Scientist: Which surface of this bacteriocin-type signal sequence-containing protein from Anaerovibrio does our antibody Fv cover?

Target: MKMDKLNKLSNDELKQVAGGCDYETSNDSKFLNVLLRGTDYHRCDRYGKFKIFWGSSKRYGPCEDIENSWRVLGIEMVPYAVDHNEYWLNGKLLTRDEAWDYAEKLVGKHLERKDWDW

Starting Fv: VH: EVQLVESGGGLVQPGRSLRLSCTASGFNFDVQGMSWVRQAPGKGLEWVAEITPELFDYHTEYAESVKGRFTISRDDSKSIVYLQMNSLRTEDTALYYCTRNRYYALGPGGSTSIFMDVWGKGTTVTVSS VL: DIQMTQSPSSVSASVGDRVTITCRASQSISKRLNWYQQKPGKAPKLLIYAASNLQSGVPSRFSGSGSGTDFTLTISSLQPEDFASYFCQQSYSTPYTFGGGTKVEME

Predicted complex (target, then binder):
């Protein structure tokens, strides 16, 4: 994909080109970064959706960092280009809301949108 | 200060029953799986039973040696896991540990590894004539 | 049931020695293997989960490796507090069987 075309795309259009992974995974990184502060869990960095898009095909890129934070909570986050990310916990498929709620309960913290969306 | 404290052990005759309790504190019990693991005097470790949290419909699993005789259950409101042991045999004599089960995702497809990251000090069950 | 065979059953070693303990599963268990340490009169303590992941608070001289059927726990430089029994455990399927244990004792 040429850089000029990518720069013209809206957030919704970028989601369609890169799938749901980059948008949802970006917000996951911001949420997990705040949630896991001060814990012994692997704490991923915060990533914007463009950084995830450019890094999604790389070994040990932003997606792998975020996936590692999910793994230590017991969740396999599986990105899909067309659909939403899947969140698997011990063979059970969770919605994103259920995965976030599980992480919060596991850590013992509750976050509002203003706590992580900055 | 995560803690698991077992109680209810004792000396009983074969064929009798005991109920073990494990009180959990310092973590959100509602989202954790729990197990019982036993260790006979001078022997190795034997996993006995597991109960999953409500998210997994409180699914239970048992070692073959205790199926039909032992029942694991939990009360999330009290943060207690129980082991009801019926028809006790001399080979059930052991120190019984309560454990917290955690999950680690291994990769695609929801594959997981389960491990016991917190153990209580145990409660002793002696089954003897 | 998946059988877990540990070897050796005991090892005599000195402080500073490299100690290697092996565990073999009767079928492939992928990386679903845990290692525990147990000192006399104490509950087991988790060292390693999922074959190679070091539990928080466990010294880095402990390491785990392997996948499939053959697994290894290594203590790179034995310390006085490491004299204990060590157990592997498969978490691939119930019953979550343990190995028979390896006693590491002072030479």
């Amino acid at each position: 994909m040429k850089m000029d075309k990518l720069n013209k795309l809206s957030n919704d259009e970028l989601k369609q080109v890169a799938g749901g992974c980059d948008y949802e995974t970006s917000n996951d990184s911001k949420f997990l970064n705040v949630l896991l502060r001060g814990t012994d869990y692997h704490r991923c960095d915060r990533y914007g959706k463009f950084k995830i898009f450019w890094g999604s095909s790389k070994r040990y890129g932003p997606c792998e960092d975020i996936e590692n934070s999910w793994r230590v909570l017991g969740i396999e986050m599986v990105p899909y280009a067309v659909d939403h990310n899947e969140y698997w916990l011990n063979g059970k498929l969770l919605t994103r809301d259920e995965a976030w709620d599980y992480a919060e309960k596991l850590v013992g913290k509750h976050l509002e949108r203003k706590d992580w969306d900055w | 200060e995560v803690q698991l404290v077992e109680s209810g052990g004792g000396l009983v005759q074969p064929g009798r029953s005991l109920r073990l309790s494990c009180t959990a504190s310092g973590f959100n019990f509602d989202v954790q799986g729990m197990s019982w693991v036993r260790q006979a005097p001078g022997k190795g470790l034997e996993w006995v039973a597991e109960i999953t949290p409500e998210l997994f419909d409180y699914h239970t699993e048992y070692a073959e040696s205790v199926k039909g005789r032992f029942t694991i259950s939990r009360d999330d409101s009290k943060s207690i896991v129980y082991l009801q042991m019926n028809s006790l045999r001399t080979e059930d004599t052991a120190l019984y540990y309560c454990t917290r089960n955690r999950y680690y995702a291994l990769g695609p497809g929801g594959s997981t590894s389960i491990f016991m990251d917190v153990w209580g000090k145990g409660t002793t069950v002696t089954v003897s004539s | 049931d998946i059988q877990m065979t540990q070897s050796p059953s005991s090892v005599s070693a000195s402080v500073g020695d490299r100690v290697t303990i092996t565990c073999r599963a009767s079928q492939s268990i992928s990386k679903r293997l845990n290692w525990y340490q147990q000192k006399p009169g104490k509950a087991p303590k988790l060292l390693i989960y999922a074959a190679s992941n070091l539990q928080s608070g466990v010294p880095s001289r402990f390491s785990g490796s392997g996948s499939g059927t053959d697994f290894t726990l290594t203590i790179s430089s034995l310390q006085p507090e490491d004299f204990a029994s060590y157990f592997c455990q498969q978490s691939y399927s119930t019953p979550y069987t343990f190995g028979g244990g390896t006693k590491v004792e002072m030479e």

Colleague: It spans helices bearing Arg71, Lys105 and Leu106, strands bearing Glu76 and Leu89, and loops around Tyr41 and Asn90. All structures and outcomes here are computed predictions, untested by experiment. Antibody numbering is sequential along each chain.

Scientist: What happens with heavy R102G and light S56G?

Colleague: Heavy Arg102 in CDR-H3 hydrogen-bonds to target Tyr41, and light Ser56 in CDR-L2 to target Asp40. This design is predicted to bind far worse. It has no reliable pose, but glycine presumably sacrifices both contacts and loosens the loops.

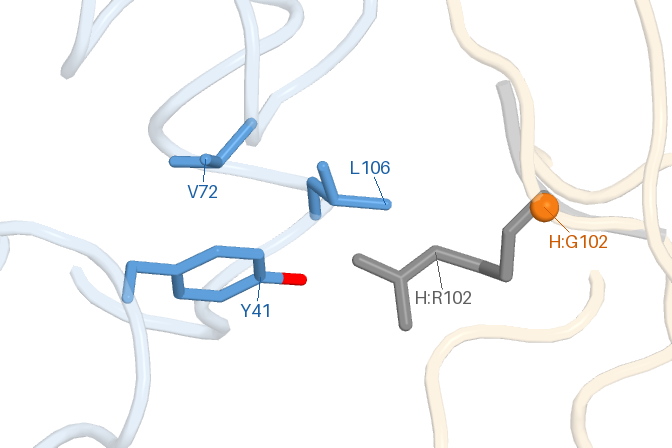
Heavy R102G overlaid on the baseline pose, with the old side chain gray, the new residue orange, and target Tyr41, Val72 and Leu106 blue. Throughout, dashed lines are the polar contacts of just the one model drawn; the discussion ignores those that don't recur across predictions.

Scientist: And heavy R102M with Y104F?

Colleague: Besides replacing that arginine, this alters heavy Tyr104, which rests against target Arg71 and Val72. Computed binding goes up, making this the baseline. The phenylalanine keeps those contacts, while the methionine meets target Leu106. That hydrophobic pairing may help, though neither change is isolated.

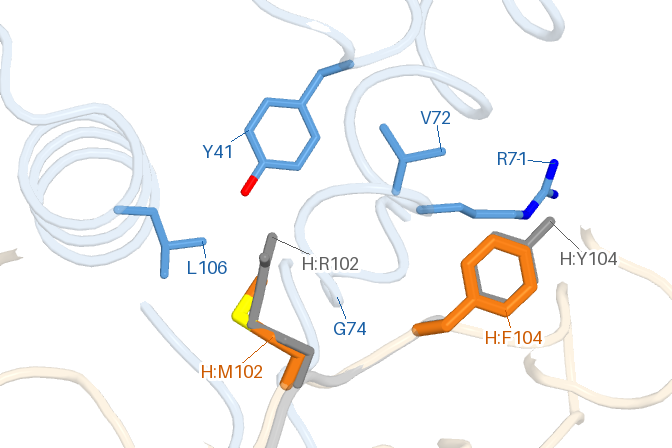
Heavy R102M and Y104F with target Tyr41, Arg71, Val72 and Leu106.

Scientist: What about heavy N28D?

Colleague: Heavy Asn28 in CDR-H1 lies against target Lys105. The change is predicted to be severely damaging. Aspartate beside lysine looks attractive, but no trustworthy pose emerges, so contacts cannot explain the loss.

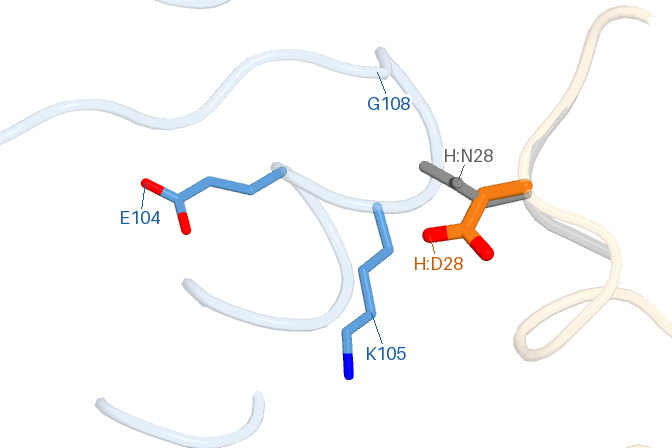
Heavy N28D overlaid on the baseline pose near target Glu104 and Lys105.

Scientist: How do heavy A105E and P108K fare with light S56K?

Colleague: Heavy Ala105 makes a backbone hydrogen bond with target Arg71 and nestles against Ile75 and Glu76. Heavy Pro108 grazes target Arg71 and Glu76, and light Ser56 bonds to target Asp40. Computed binding goes down sharply, with no dependable pose. Glutamate might crowd and repel target Glu76, but any of the three could be responsible.

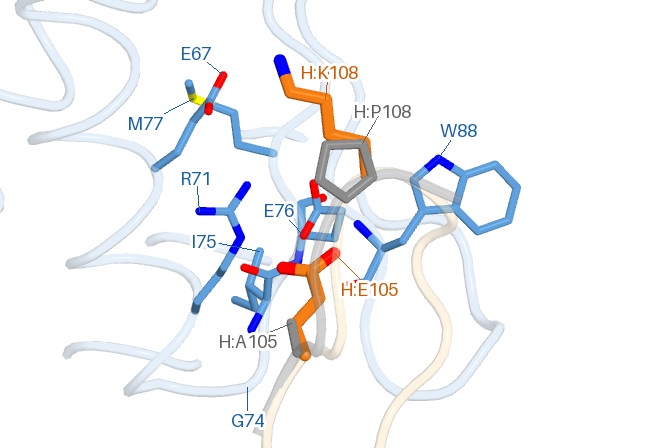
Heavy A105E and P108K overlaid on the baseline pose near target Arg71, Ile75 and Glu76.

Scientist: What does heavy F56Q do?

Colleague: Heavy Phe56 in CDR-H2 covers target Leu89, Asn90 and Lys92. Glutamine is predicted to be tolerated, without gain, so the baseline stays. It hydrogen-bonds to target Asn90 and the Leu89 backbone, while heavy Asp57 gains a salt bridge to target Lys92. Polar contacts seem to offset lost packing.

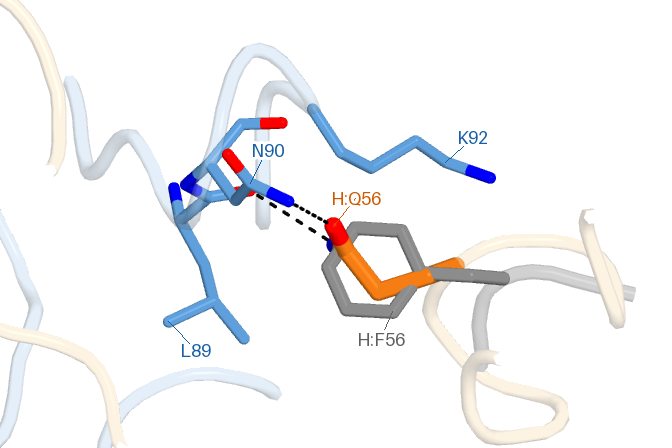
Heavy F56Q with target Leu89, Asn90 and Lys92.

Scientist: And heavy Q32Y plus G107H?

Colleague: Heavy Gln32 only brushes target Leu106, as heavy Gly107 does target Arg71 and Glu76. Computed binding is about level, and neither change is kept. The tyrosine packs against target Leu106 and the histidine hydrogen-bonds to target Arg71, so extra contacts need not bring a benefit.

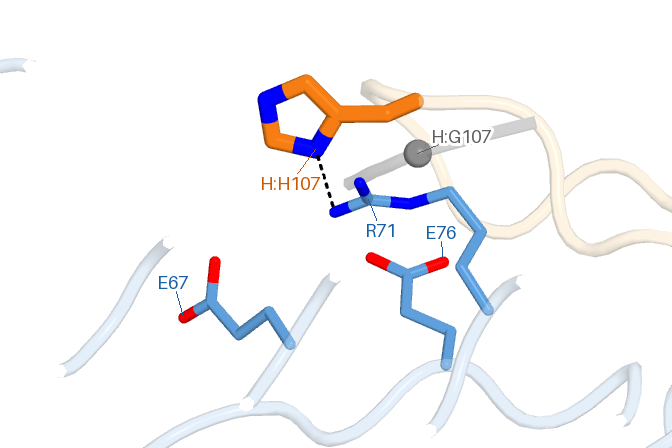
Heavy G107H with target Glu67, Arg71 and Glu76.

Scientist: What about heavy T112I?

Colleague: Heavy Thr112 in CDR-H3 touches target Asn90 and hydrogen-bonds to its backbone. Isoleucine is predicted to diminish binding greatly. It still touches that residue but cannot make the bond, and heavy Tyr103 loses its packing there. A bulkier, nonpolar side chain probably suits this polar loop poorly.

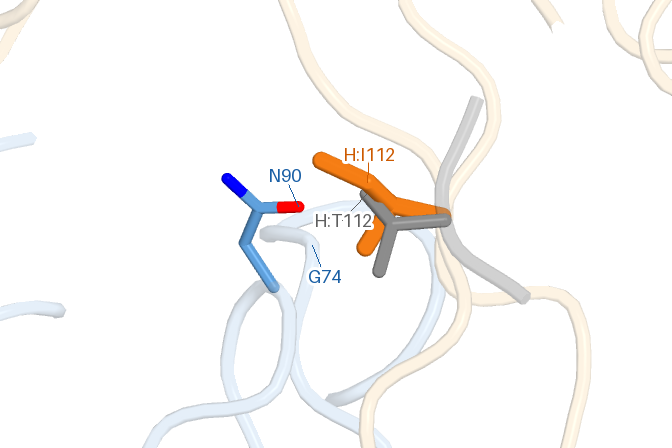
Heavy T112I with target Gly74 and Asn90.

Scientist: Suppose heavy L55F, F56L and Y103N come together?

Colleague: Heavy Leu55 contacts target Lys92 and Leu94, while heavy Phe56 and Tyr103 both lean on target Leu89 and Asn90. The design is predicted to bind worse. The new phenylalanine reaches target Leu89 and Tyr102, the leucine keeps only Lys92, and the asparagine contacts Gly74 and Leu89. Lost aromatic cover over target Asn90 may contribute, though the effects cannot be separated.

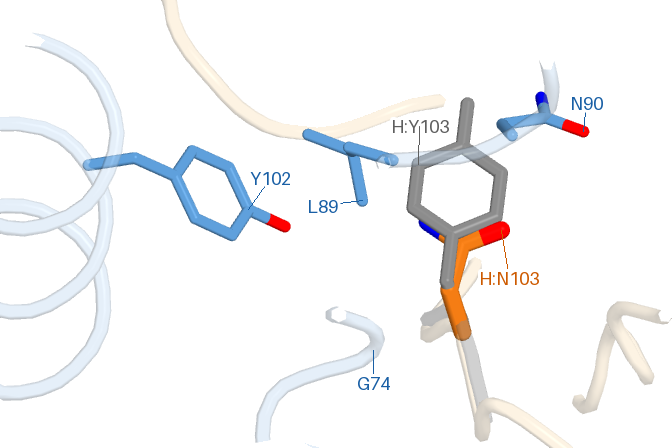
Heavy Y103N with target Gly74, Leu89 and Asn90.

Scientist: What about heavy T112S?

Colleague: This again replaces the threonine bonded to target Asn90. Predicted binding is essentially unchanged, and the baseline stands. Serine hydrogen-bonds to the backbones of target Gly74 and Asn90, suggesting that a small side chain with a hydroxyl suffices.

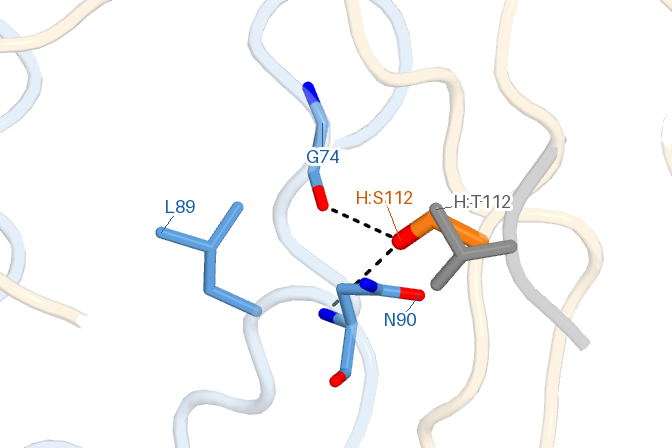
Heavy T112S with target Gly74, Leu89 and Asn90.

Scientist: And heavy Q32F?

Colleague: The glutamine, as before, scarcely reaches target Leu106. Phenylalanine is predicted to boost binding and joins the baseline. It packs against that leucine, and heavy Met102 gains contacts with target Tyr41 and Leu73, plausibly completing a hydrophobic cluster. Tyrosine makes similar contacts without a gain, perhaps because of its hydroxyl or the accompanying heavy G107H.

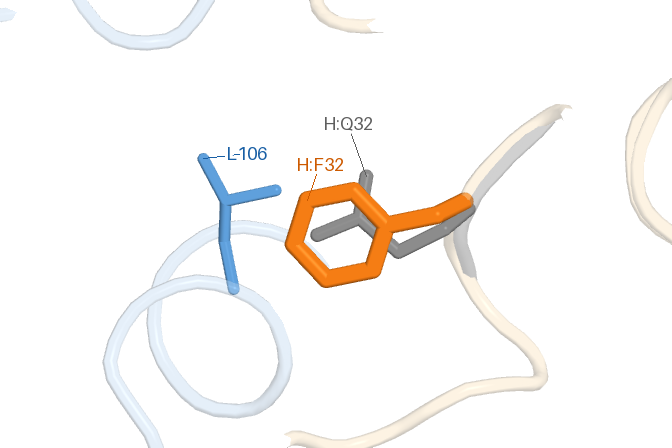
Heavy Q32F with target Leu106.

Scientist: How does heavy N28Y with V31E fare?

Colleague: Heavy Asn28 hydrogen-bonds to the backbone of target Lys105, and heavy Val31 sits among target Tyr102, Lys105 and Leu106. The pair is predicted to be highly damaging, and its placement is uncertain. Putting a charge into the valine's largely nonpolar niche is a plausible cause.

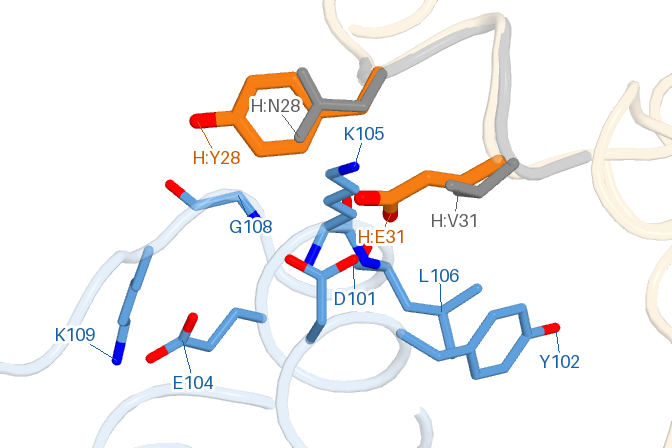
Heavy N28Y and V31E overlaid on the baseline pose near target Tyr102, Lys105 and Leu106.

Scientist: And heavy N28Y with G109Y and T112S?

Colleague: Heavy Asn28 has that same bond, heavy Gly109 skims target Glu76, and heavy Thr112 rests on target Asn90. This design is predicted to bind better and becomes the baseline. Heavy Tyr28 lies along target Lys105, and heavy Ser112 stays on target Asn90. Heavy Tyr109 packs against target Trp88 and bonds through its backbone to target Glu76, while heavy Tyr103 and Gly110 gain hydrogen bonds to the target's Asn90 loop. That network may help, although no single change earns the credit. It also makes heavy V31E the likelier culprit in the previous design.

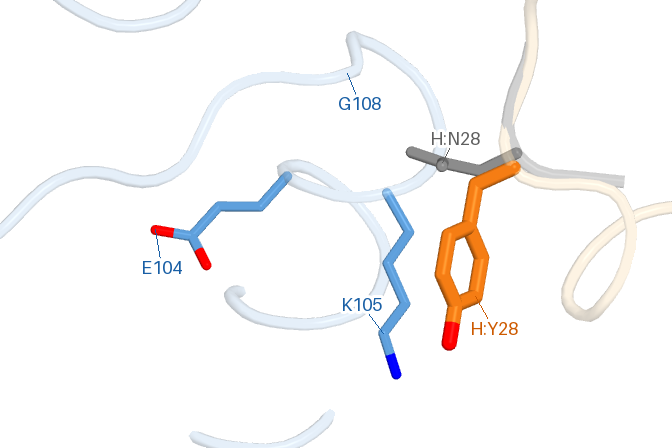
Heavy N28Y with target Glu104 and Lys105.

Scientist: What follows from heavy Y28N, F104Y and Y109G?

Colleague: These rings contact target Lys105, Arg71 with Val72, and Trp88, respectively. Computed binding goes down when they revert. Heavy Asn28 regains its hydrogen bond and heavy Tyr104 keeps the same partners, but heavy Gly109 makes no lasting contact. Losing the packing on target Trp88 may therefore matter.

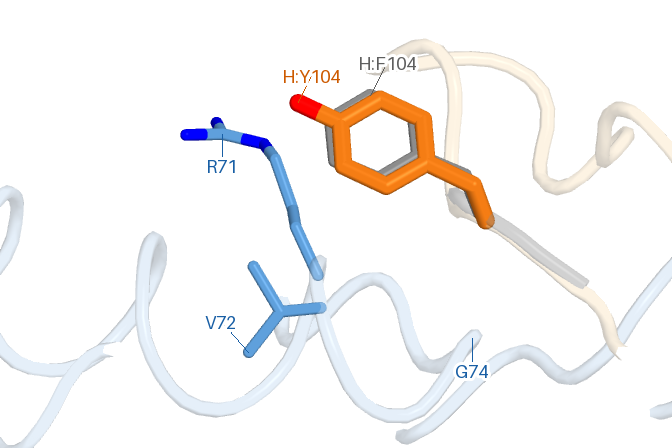
Heavy F104Y with target Arg71, Val72 and Gly74.

Scientist: And heavy P108R?

Colleague: Heavy Pro108 makes only glancing contact with target Glu76. Arginine is predicted to diminish binding. It forms no salt bridge there, and heavy Tyr103 loses its hydrogen bond to target Asn90. Proline may be holding CDR-H3 in shape.

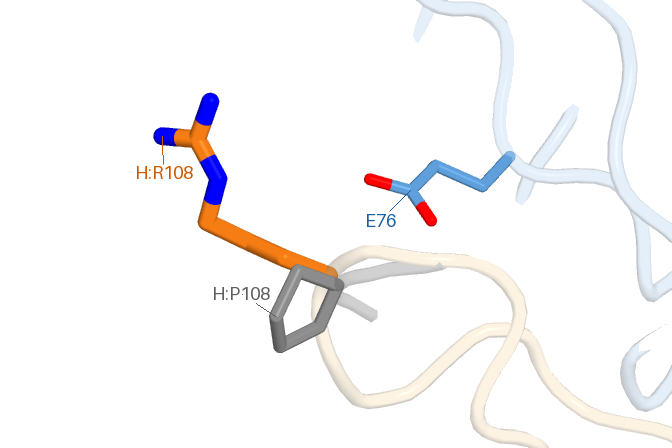
Heavy P108R with target Glu76.

Scientist: Which design is best overall?

Colleague: The one carrying heavy N28Y, Q32F, R102M, Y104F, G109Y and T112S. It is predicted to bind far better than the start, with a confidently modelled interface.

Its sequence: VH: EVQLVESGGGLVQPGRSLRLSCTASGFYFDVFGMSWVRQAPGKGLEWVAEITPELFDYHTEYAESVKGRFTISRDDSKSIVYLQMNSLRTEDTALYYCTRNMYFALGPYGSSSIFMDVWGKGTTVTVSS VL: DIQMTQSPSSVSASVGDRVTITCRASQSISKRLNWYQQKPGKAPKLLIYAASNLQSGVPSRFSGSGSGTDFTLTISSLQPEDFASYFCQQSYSTPYTFGGGTKVEME

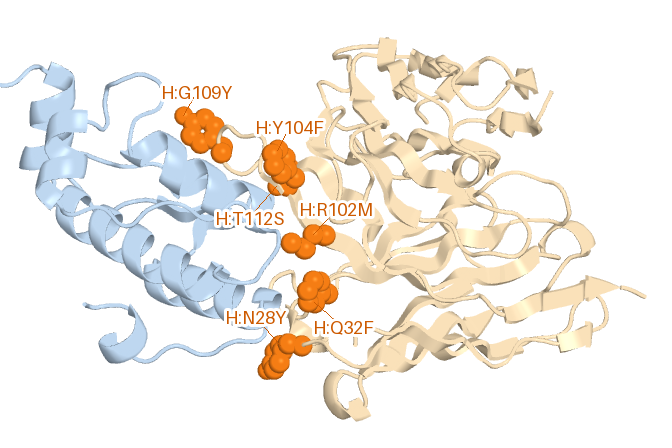
The final complex, with the target pale blue, the binder pale orange and side chains differing from the start as orange spheres.

Scientist: So what does this target want from a binder?

Colleague: The predictions favor hydrophobic side chains at heavy 31, 32 and 102, around the target's Lys105 and Leu106 helix, with tyrosine fitting at heavy 28. Along CDR-H3, they favor aromatics at heavy 103, 104 and 109, and keeping heavy Ala105, Pro108 and Gly110, apparently for backbone bonding and loop shape. Heavy 112 suits serine or threonine, heavy 56 accepts phenylalanine or glutamine, and light Ser56 keeps its bond to target Asp40.

They argue against aspartate at heavy 28, arginine at heavy 108 and isoleucine at heavy 112. Less certainly, because those changes come in combinations, they also disfavor glutamate at heavy 31 or 105 and glycine at heavy 102 or light 56.